# Designing a minibinder against a DUF6965 protein

The target was a DUF6965 domain-containing protein from Bacteroidota.

Target sequence: MNYSSKAEWSAELTRLKQFFSTTEIPAPGEHQIDEASKIKDLKIAIQTFMTRAEDNVGNPVFQGTLYGLQKIEKYIEKYNASK

Starting binder: SDDDVDSADEIRSMIYNELERIRELLDSGIREAERSGGSPSSRRLLRQLRDSRRIIERLAERFRP

Here is the predicted structure of the unmutated complex.
Amino acid sequence: MNYSSKAEWSAELTRLKQFFSTTEIPAPGEHQIDEASKIKDLKIAIQTFMTRAEDNVGNPVFQGTLYGLQKIEKYIEKYNASK
Amino acid sequence: SDDDVDSADEIRSMIYNELERIRELLDSGIREAERSGGSPSSRRLLRQLRDSRRIIERLAERFRP
């Protein structure tokens, strides 16, 4: 990941926030209510991270965390495409 | 027994694994910040990292297989 400017960093954070706010997370069929709670928790955690990340452009820990969230995005996209 | 159920379990497991990797990264960053801290900006960063680790730990627990 090579985010050299606050504008590029903020644009990627916004893109991921939009993805996670509109996507469905894969869930086993028999635990609907618990899975909805997990989805809510994931969205809250990502929004909280995005708030902290805005002020930490270039910090390797926040860059690496963003990379991990991008990998989660790819897993979800792969699952959704295979349905 | 359905492929869709197995695939959802696999994706949830992949999500759990990434959350644990992120937690480990945050933990390492916290230890580095503790060794080098002292300034007001370093203390603010440490609080932000600890907050982030707490949130990621709770989320990983929700996805634990």
């Amino acid at each position: 990941m090579n985010y050299s400017s606050k504008a590029e960093w903020s644009a990627e954070l916004t893109r991921l926030k939009q993805f996670f706010s509109t996507t469905e997370i894969p869930a086993p069929g028999e635990h609907q209510i618990d899975e909805a709670s997990k989805i809510k928790d994931l969205k809250i955690a990502i929004q909280t991270f995005m708030t902290r990340a805005e002020d930490n452009v270039g910090n390797p820990v926040f860059q690496g965390t963003l990379y991990g969230l991008q990998k989660i995005e790819k897993y979800i996209e792969k699952y959704n495409a295979s349905k | 027994s359905d492929d869709d159920v197995d695939s959802a379990d696999e994706i949830r497991s992949m999500i759990y694994n990434e959350l644990e990797r992120i937690r480990e990264l945050l933990d390492s960053g916290i230890r580095e910040a503790e060794r080098s801290g002292g300034s007001p900006s370093s203390r603010r960063l440490l609080r932000q990292l600890r907050d982030s680790r707490r949130i990621i730990e709770r989320l990983a627990e929700r996805f634990r297989p």

All structures and outcomes here were computed predictions, and none was confirmed by experiment.

## Variant 1

The binder received alanine in place of Ile22, which had touched target Thr65 and Gly68, and lysine in place of Arg62, which had engaged target Ser37, Lys38 and Asp41. These substitutions left it an equally good binder in the prediction, so the starting design remained the incumbent. Ala22 still met Thr65, and Lys62 kept the Asp41 salt bridge, suggesting that the lost hydrogen bonds to Ser37 and Lys38 were dispensable.

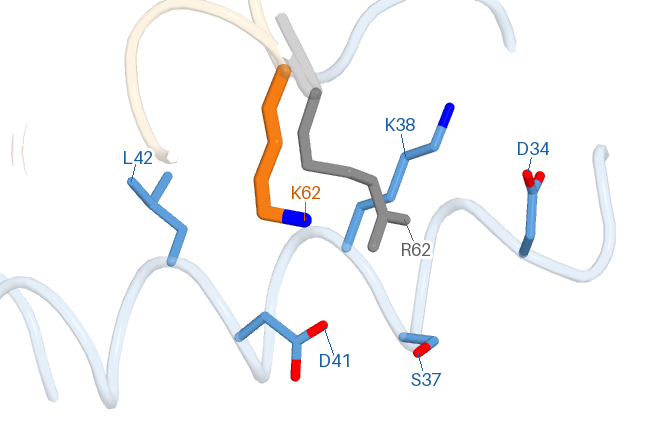
Lysine (orange) in place of binder Arg62 (gray), with target Ser37, Lys38 and Asp41 (blue). In every panel, a dashed line is a polar contact in that particular model; some don't hold up in repeat predictions, and the text doesn't count them.

## Variant 2

Methionine went in place of Glu18, which had paired with target Lys71 and touched Ile72, and phenylalanine in place of Leu26, a neighbor of target Val61. Under these substitutions, predicted binding was essentially unaffected. The pose shifted, and new contacts, including Met18 with target Gly68 and Phe26 with target Phe62, may have offset the lost salt bridge.

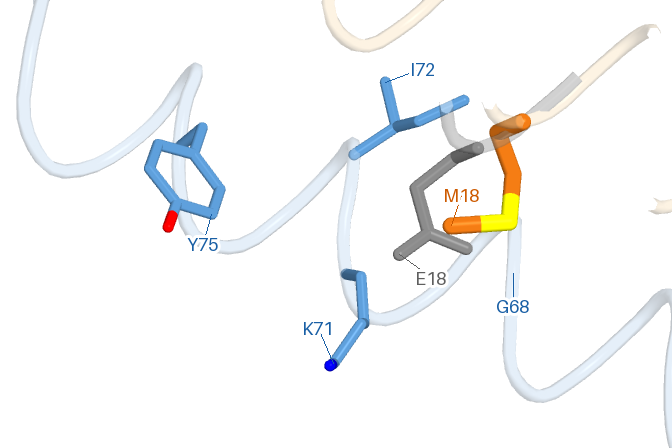
Methionine in place of binder Glu18, with target Gly68, Lys71 and Ile72.

## Variant 3

This variant had glutamate in place of Met14, glycine in place of Leu25 and threonine in place of Ile55. On the target, Met14 had touched Tyr75, Leu25 had met Val61 and Gly64, and Ile55 had met Ala45 and Thr48. The substitutions yielded a binder predicted to match the incumbent. Glu14 kept Tyr75, Gly25 only grazed Val61 and Thr55 kept just Ala45, so the old hydrophobic side chains probably contributed little.

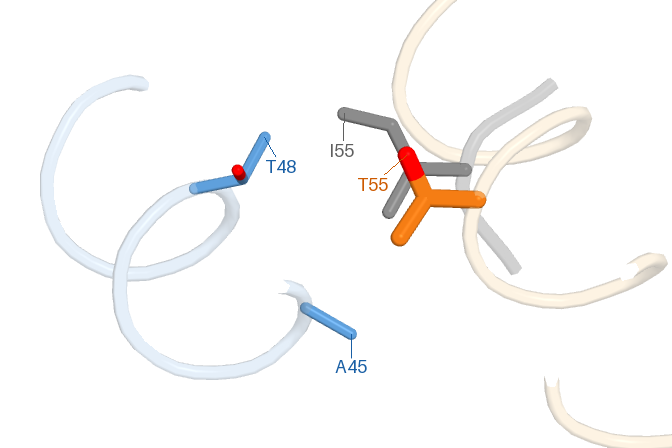
Threonine in place of binder Ile55, with target Ala45 and Thr48.

## Variant 4

Methionine went in place of Ala8, isoleucine in place of Leu25 and lysine in place of Gly29. Ala8 had rested against target Pro26 and Tyr79, Leu25 against target Val61 and Gly64, and Gly29 had brushed Val61. The outcome was a large loss of predicted binding. The binder could not be placed reliably, leaving no contacts to explain the loss.

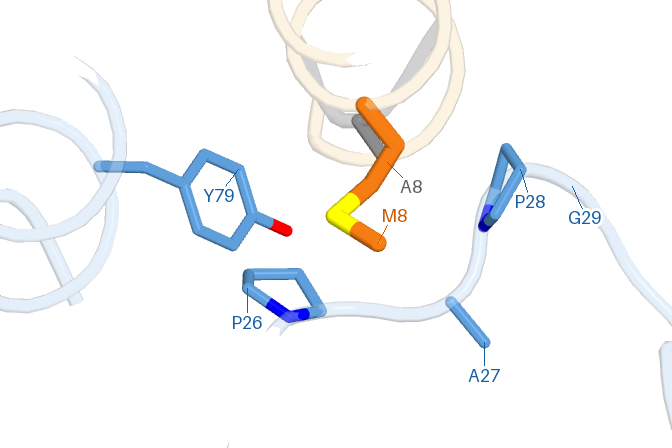
Methionine in place of binder Ala8, with target Pro26 and Tyr79.

## Variant 5

The binder took tryptophan in place of both Ile11 and Leu19, and tyrosine in place of Ile22. On the target, Ile11 had contacted Pro26, Tyr75 and Tyr79, Leu19 had met Ile72, and Ile22 had met Thr65 and Gly68. The substitutions left a far weaker predicted binder. Trp11 reached target Ile25 and Ile76, and the other rings reached target Phe49, but the pose shifted and binder Arg12, Glu18 and Leu25 lost contacts. Together, the rings were probably too bulky.

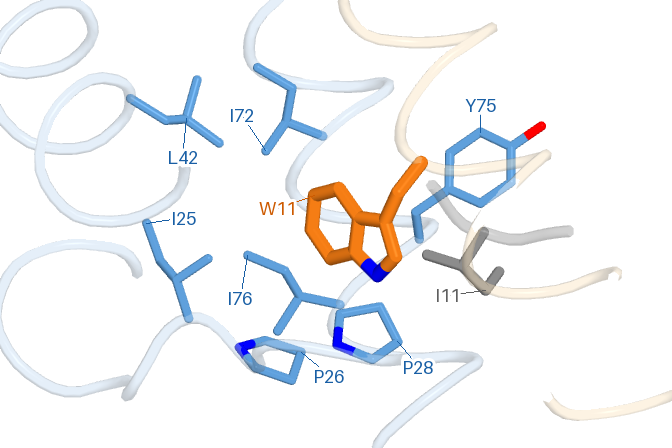
Tryptophan in place of binder Ile11, with target Ile25, Pro26 and Ile76.

## Variant 6

Glutamate went in place of Asp9, which had scarcely reached target Pro28, and aspartate in place of Ile55, which had lain against target Ala45 and Thr48. Under these substitutions, predicted binding was better, and this variant became the incumbent. Glu9 settled against Pro28, while Asp55 formed a salt bridge with target Arg52, which also gained a hydrogen bond with binder Ser52. Glutamate's longer reach, the new charge pair, or both may have helped.

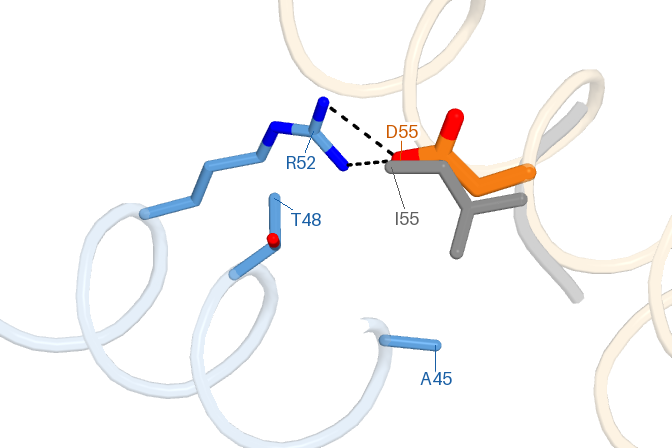
Aspartate in place of binder Ile55, with target Ala45, Thr48 and Arg52.

## Variant 7

This variant had glycine in place of Ser7, which had touched target Tyr79, and leucine in place of Met14, which had touched target Lys71 and Tyr75. Applied to the incumbent, the pair yielded equivalent predicted binding. Gly7 hardly met Tyr79 and Leu14 kept only Tyr75, suggesting that the lost contacts were minor.

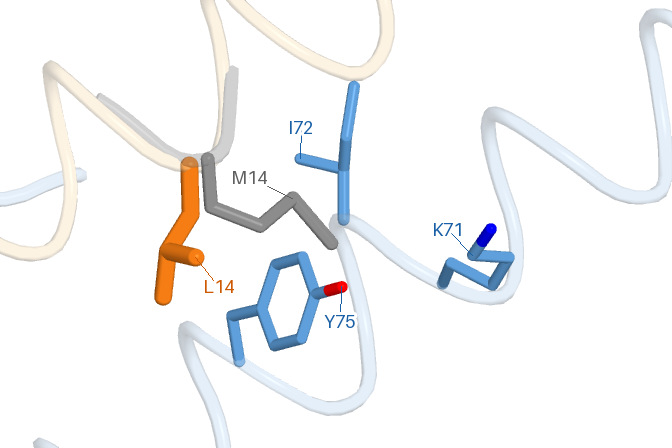
Leucine in place of binder Met14, with target Lys71 and Tyr75.

## Variant 8

In the binder's opening loop, isoleucine went in place of Asp4, which had skimmed target Tyr79 and Lys83, and phenylalanine in place of Ser7, which had leaned on Tyr79. The outcome was a loss of predicted binding. Ile4 found no stable partner and Phe7 met only Tyr79, so the added hydrophobic surface may have stayed largely exposed.

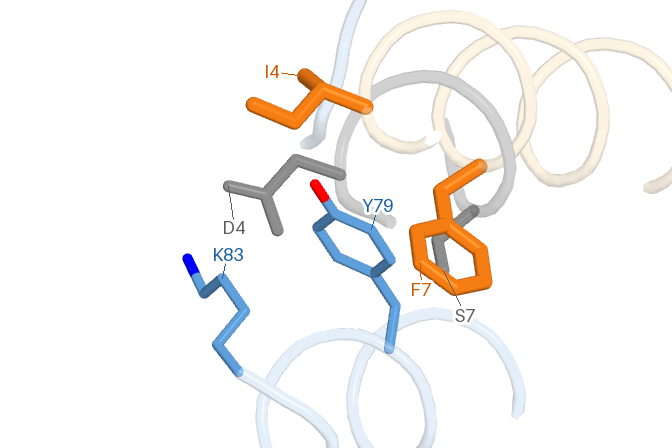
Phenylalanine in place of binder Ser7 and isoleucine in place of Asp4, with target Tyr79 and Lys83.

## Variant 9

Methionine went in place of Ser7, beside target Tyr79, and aspartate in place of Gly29, in faint contact with target Val61. This left the binder far weaker in the prediction. Met7 kept Tyr79, and Asp29 pressed against Val61. A charge beside that nonpolar residue may have been costly, consistent with variant 4, though neither variant isolated position 29.

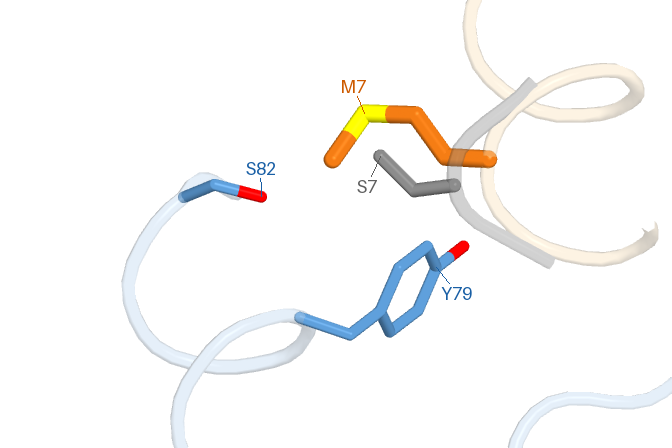
Methionine in place of binder Ser7, with target Tyr79 and Ser82.

## Variant 10

Aspartate returned in place of Glu9, which had touched target Pro28, and isoleucine went in place of Glu18, which had engaged target Lys71 and Ile72. Under these substitutions, modelled binding was worse. The pose shifted, Asp9 lost Pro28, and Ile18 met target Gly68, Ile72 and Tyr75. The Lys71 salt bridge disappeared, but variant 2 had tolerated that, so it was probably not the whole cause.

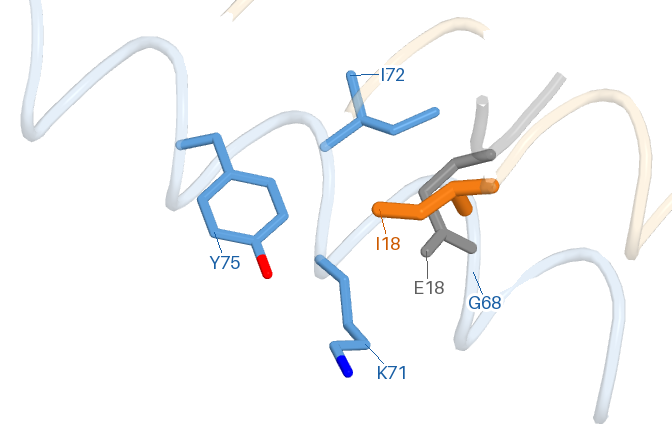
Isoleucine in place of binder Glu18, with target Gly68, Lys71, Ile72 and Tyr75.

## Variant 11

The binder took proline in place of Val5, alanine in place of Arg12 and tyrosine in place of Leu49. Val5 had lacked a steady partner, and Leu49 had touched target Val61 and Phe62. Arg12 had met target Pro28 and Glu35, close to the like charge of target Lys38. The substitutions yielded a tighter predicted binder, which became the incumbent.

Pro5 lay against target Tyr75 and Tyr79. Ala12 kept Pro28, shedding both the Glu35 salt bridge and the likely repulsion. Tyr49 preserved leucine's contacts and added a hydrogen bond to target Asn59. Any of the three could have contributed.

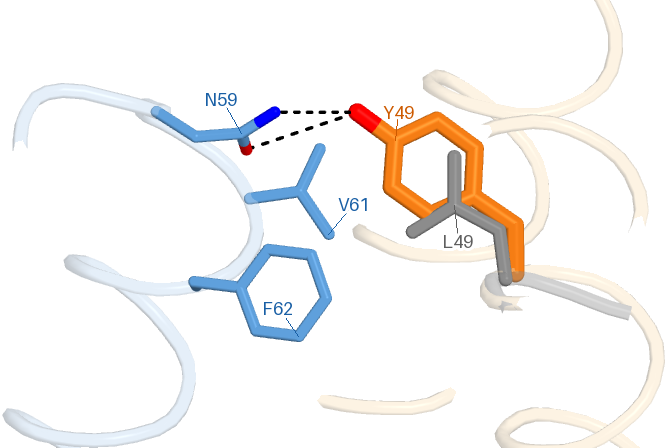
Tyrosine in place of binder Leu49, with target Asn59, Val61 and Phe62.

## Variant 12

Isoleucine went in place of Pro5, which had touched target Tyr75 and Tyr79, and glutamate in place of Asp6, which had grazed Tyr79. The outcome was no real change in predicted binding. Glu6 stayed peripheral, while Ile5 kept both tyrosines and added a backbone hydrogen bond to target Ser82, perhaps balancing contacts lost by binder Ala8.

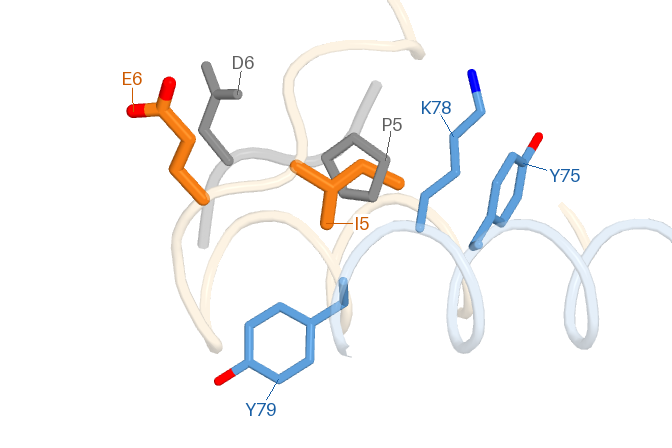
Isoleucine in place of binder Pro5 and glutamate in place of Asp6, with target Tyr75 and Tyr79.

## Variant 13

This variant had valine in place of Ile22, methionine in place of Leu25 and histidine in place of Asp55. The old residues had contacted target Thr65, Gly64 and Arg52, respectively. The substitutions left a far weaker predicted binder. Val22 and Met25 kept their partners, but His55 only brushed target Ala45. Losing the Arg52 salt bridge was a plausible cause, though it was not tested alone.

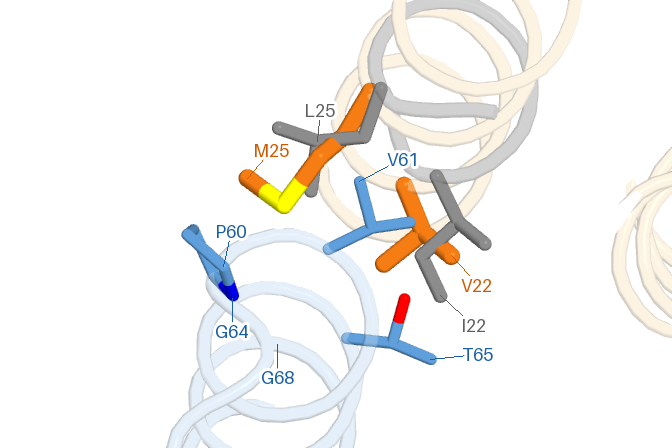
Methionine in place of binder Leu25 and valine in place of Ile22, with target Val61, Gly64 and Thr65.

## Variant 14

Leucine went in place of Met14, a neighbor of target Tyr75, and isoleucine in place of Tyr49, which had engaged target Asn59, Val61 and Phe62. Under these substitutions, predicted binding was about the same. Both positions kept their nonpolar contacts, suggesting that the lost Asn59 hydrogen bond was not essential.

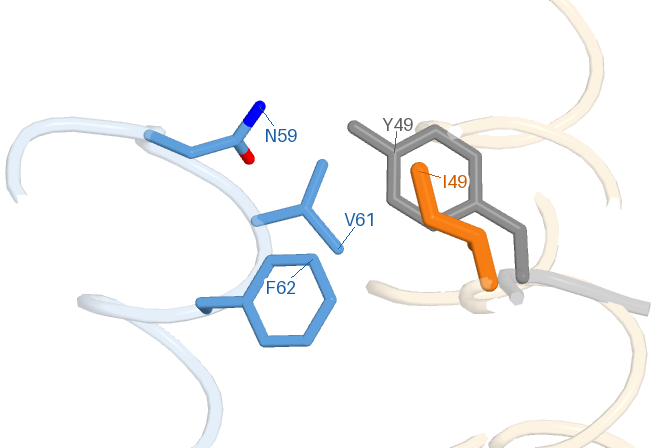
Isoleucine in place of binder Tyr49, with target Asn59, Val61 and Phe62.

## Variant 15

Proline went in place of Met14, which had touched target Tyr75, and tyrosine in place of Phe63, which had touched target Lys38 and Leu42. Applied to the incumbent, they yielded a looser predicted binder. Pro14 kept Tyr75, Tyr63 traded Lys38 for target Pro28, and binder Pro5 and Ala8 lost contacts. Proline, lacking a backbone amide hydrogen, probably disturbed the binder's first helix.

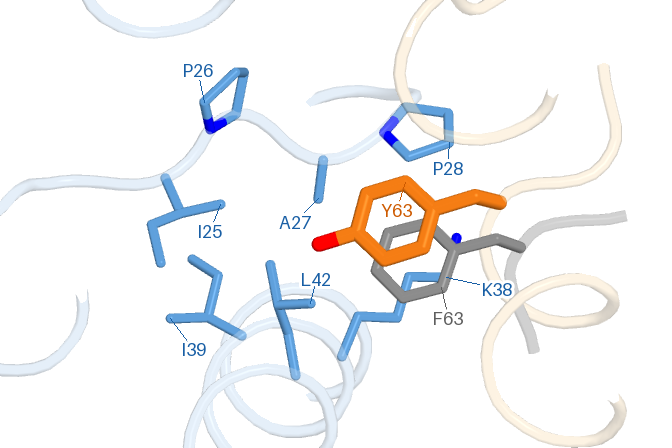
Tyrosine in place of binder Phe63, with target Pro28, Lys38 and Leu42.

## Variant 16

Phenylalanine went in place of Met14, beside target Tyr75, again with tyrosine in place of Phe63, beside target Lys38 and Leu42. The outcome was a gain in predicted binding, and both substitutions were kept. Phe14 spread across target Lys71, Ile72 and Tyr75, while Tyr63 retained Lys38 and Leu42. Only position 14 differed from variant 15, so phenylalanine outperformed proline there, probably by covering more surface on an intact helix. Tyr63's own contribution remained unresolved.

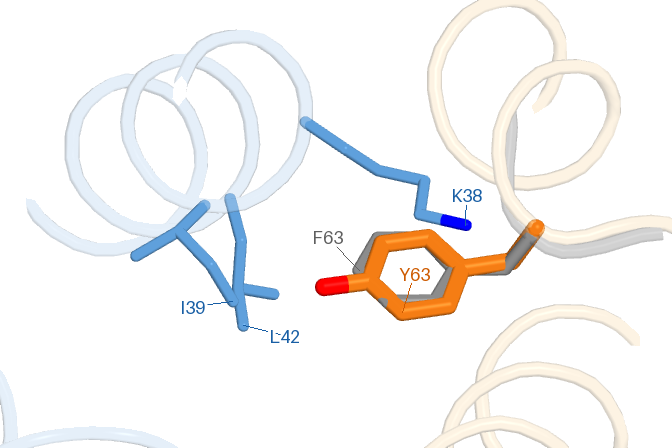
Tyrosine in place of binder Phe63, with target Lys38, Ile39 and Leu42.

## The final design

The best design combined the substitutions of variants 6, 11 and 16 and was predicted to bind far better than the start.

Final binder: SDDDPDSAEEIASFIYNELERIRELLDSGIREAERSGGSPSSRRLLRQYRDSRRDIERLAERYRP

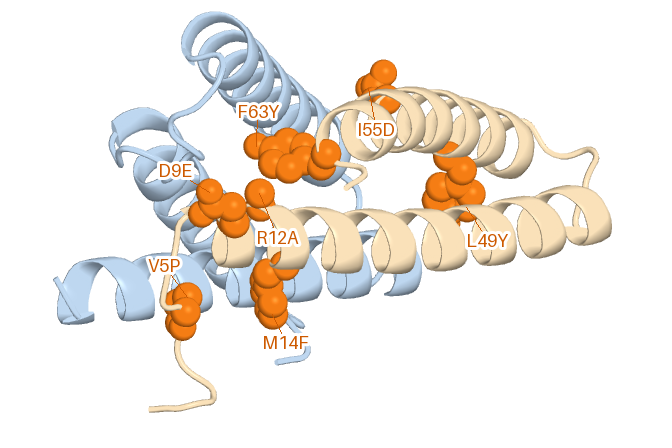
The final complex, with the target pale blue, the binder pale orange and side chains that differ from the start as orange spheres.

## What the predictions favored

Substitutions always came in groups, so these preferences were inferred. In the binder's opening loop and first helix, the predictions favored nonpolar cover for target Ile72, Tyr75 and Tyr79: proline or isoleucine at 5, isoleucine at 11 and 15, and phenylalanine at 14. Binder Ala8 and Glu9 suited the target loop around Pro28.

In the second helix, they favored aspartate at 55 facing target Arg52, and a positive residue at 62 facing target Asp41. Tyrosine or isoleucine at 49 covered target Val61 and Phe62, while binder Leu59 and an aromatic ring at 63 covered target Leu42.

The predictions disfavored designs with bulky residues at binder position 7, a charge at 29, proline at 14, histidine at 55, or large rings at 11, 19 and 22 together.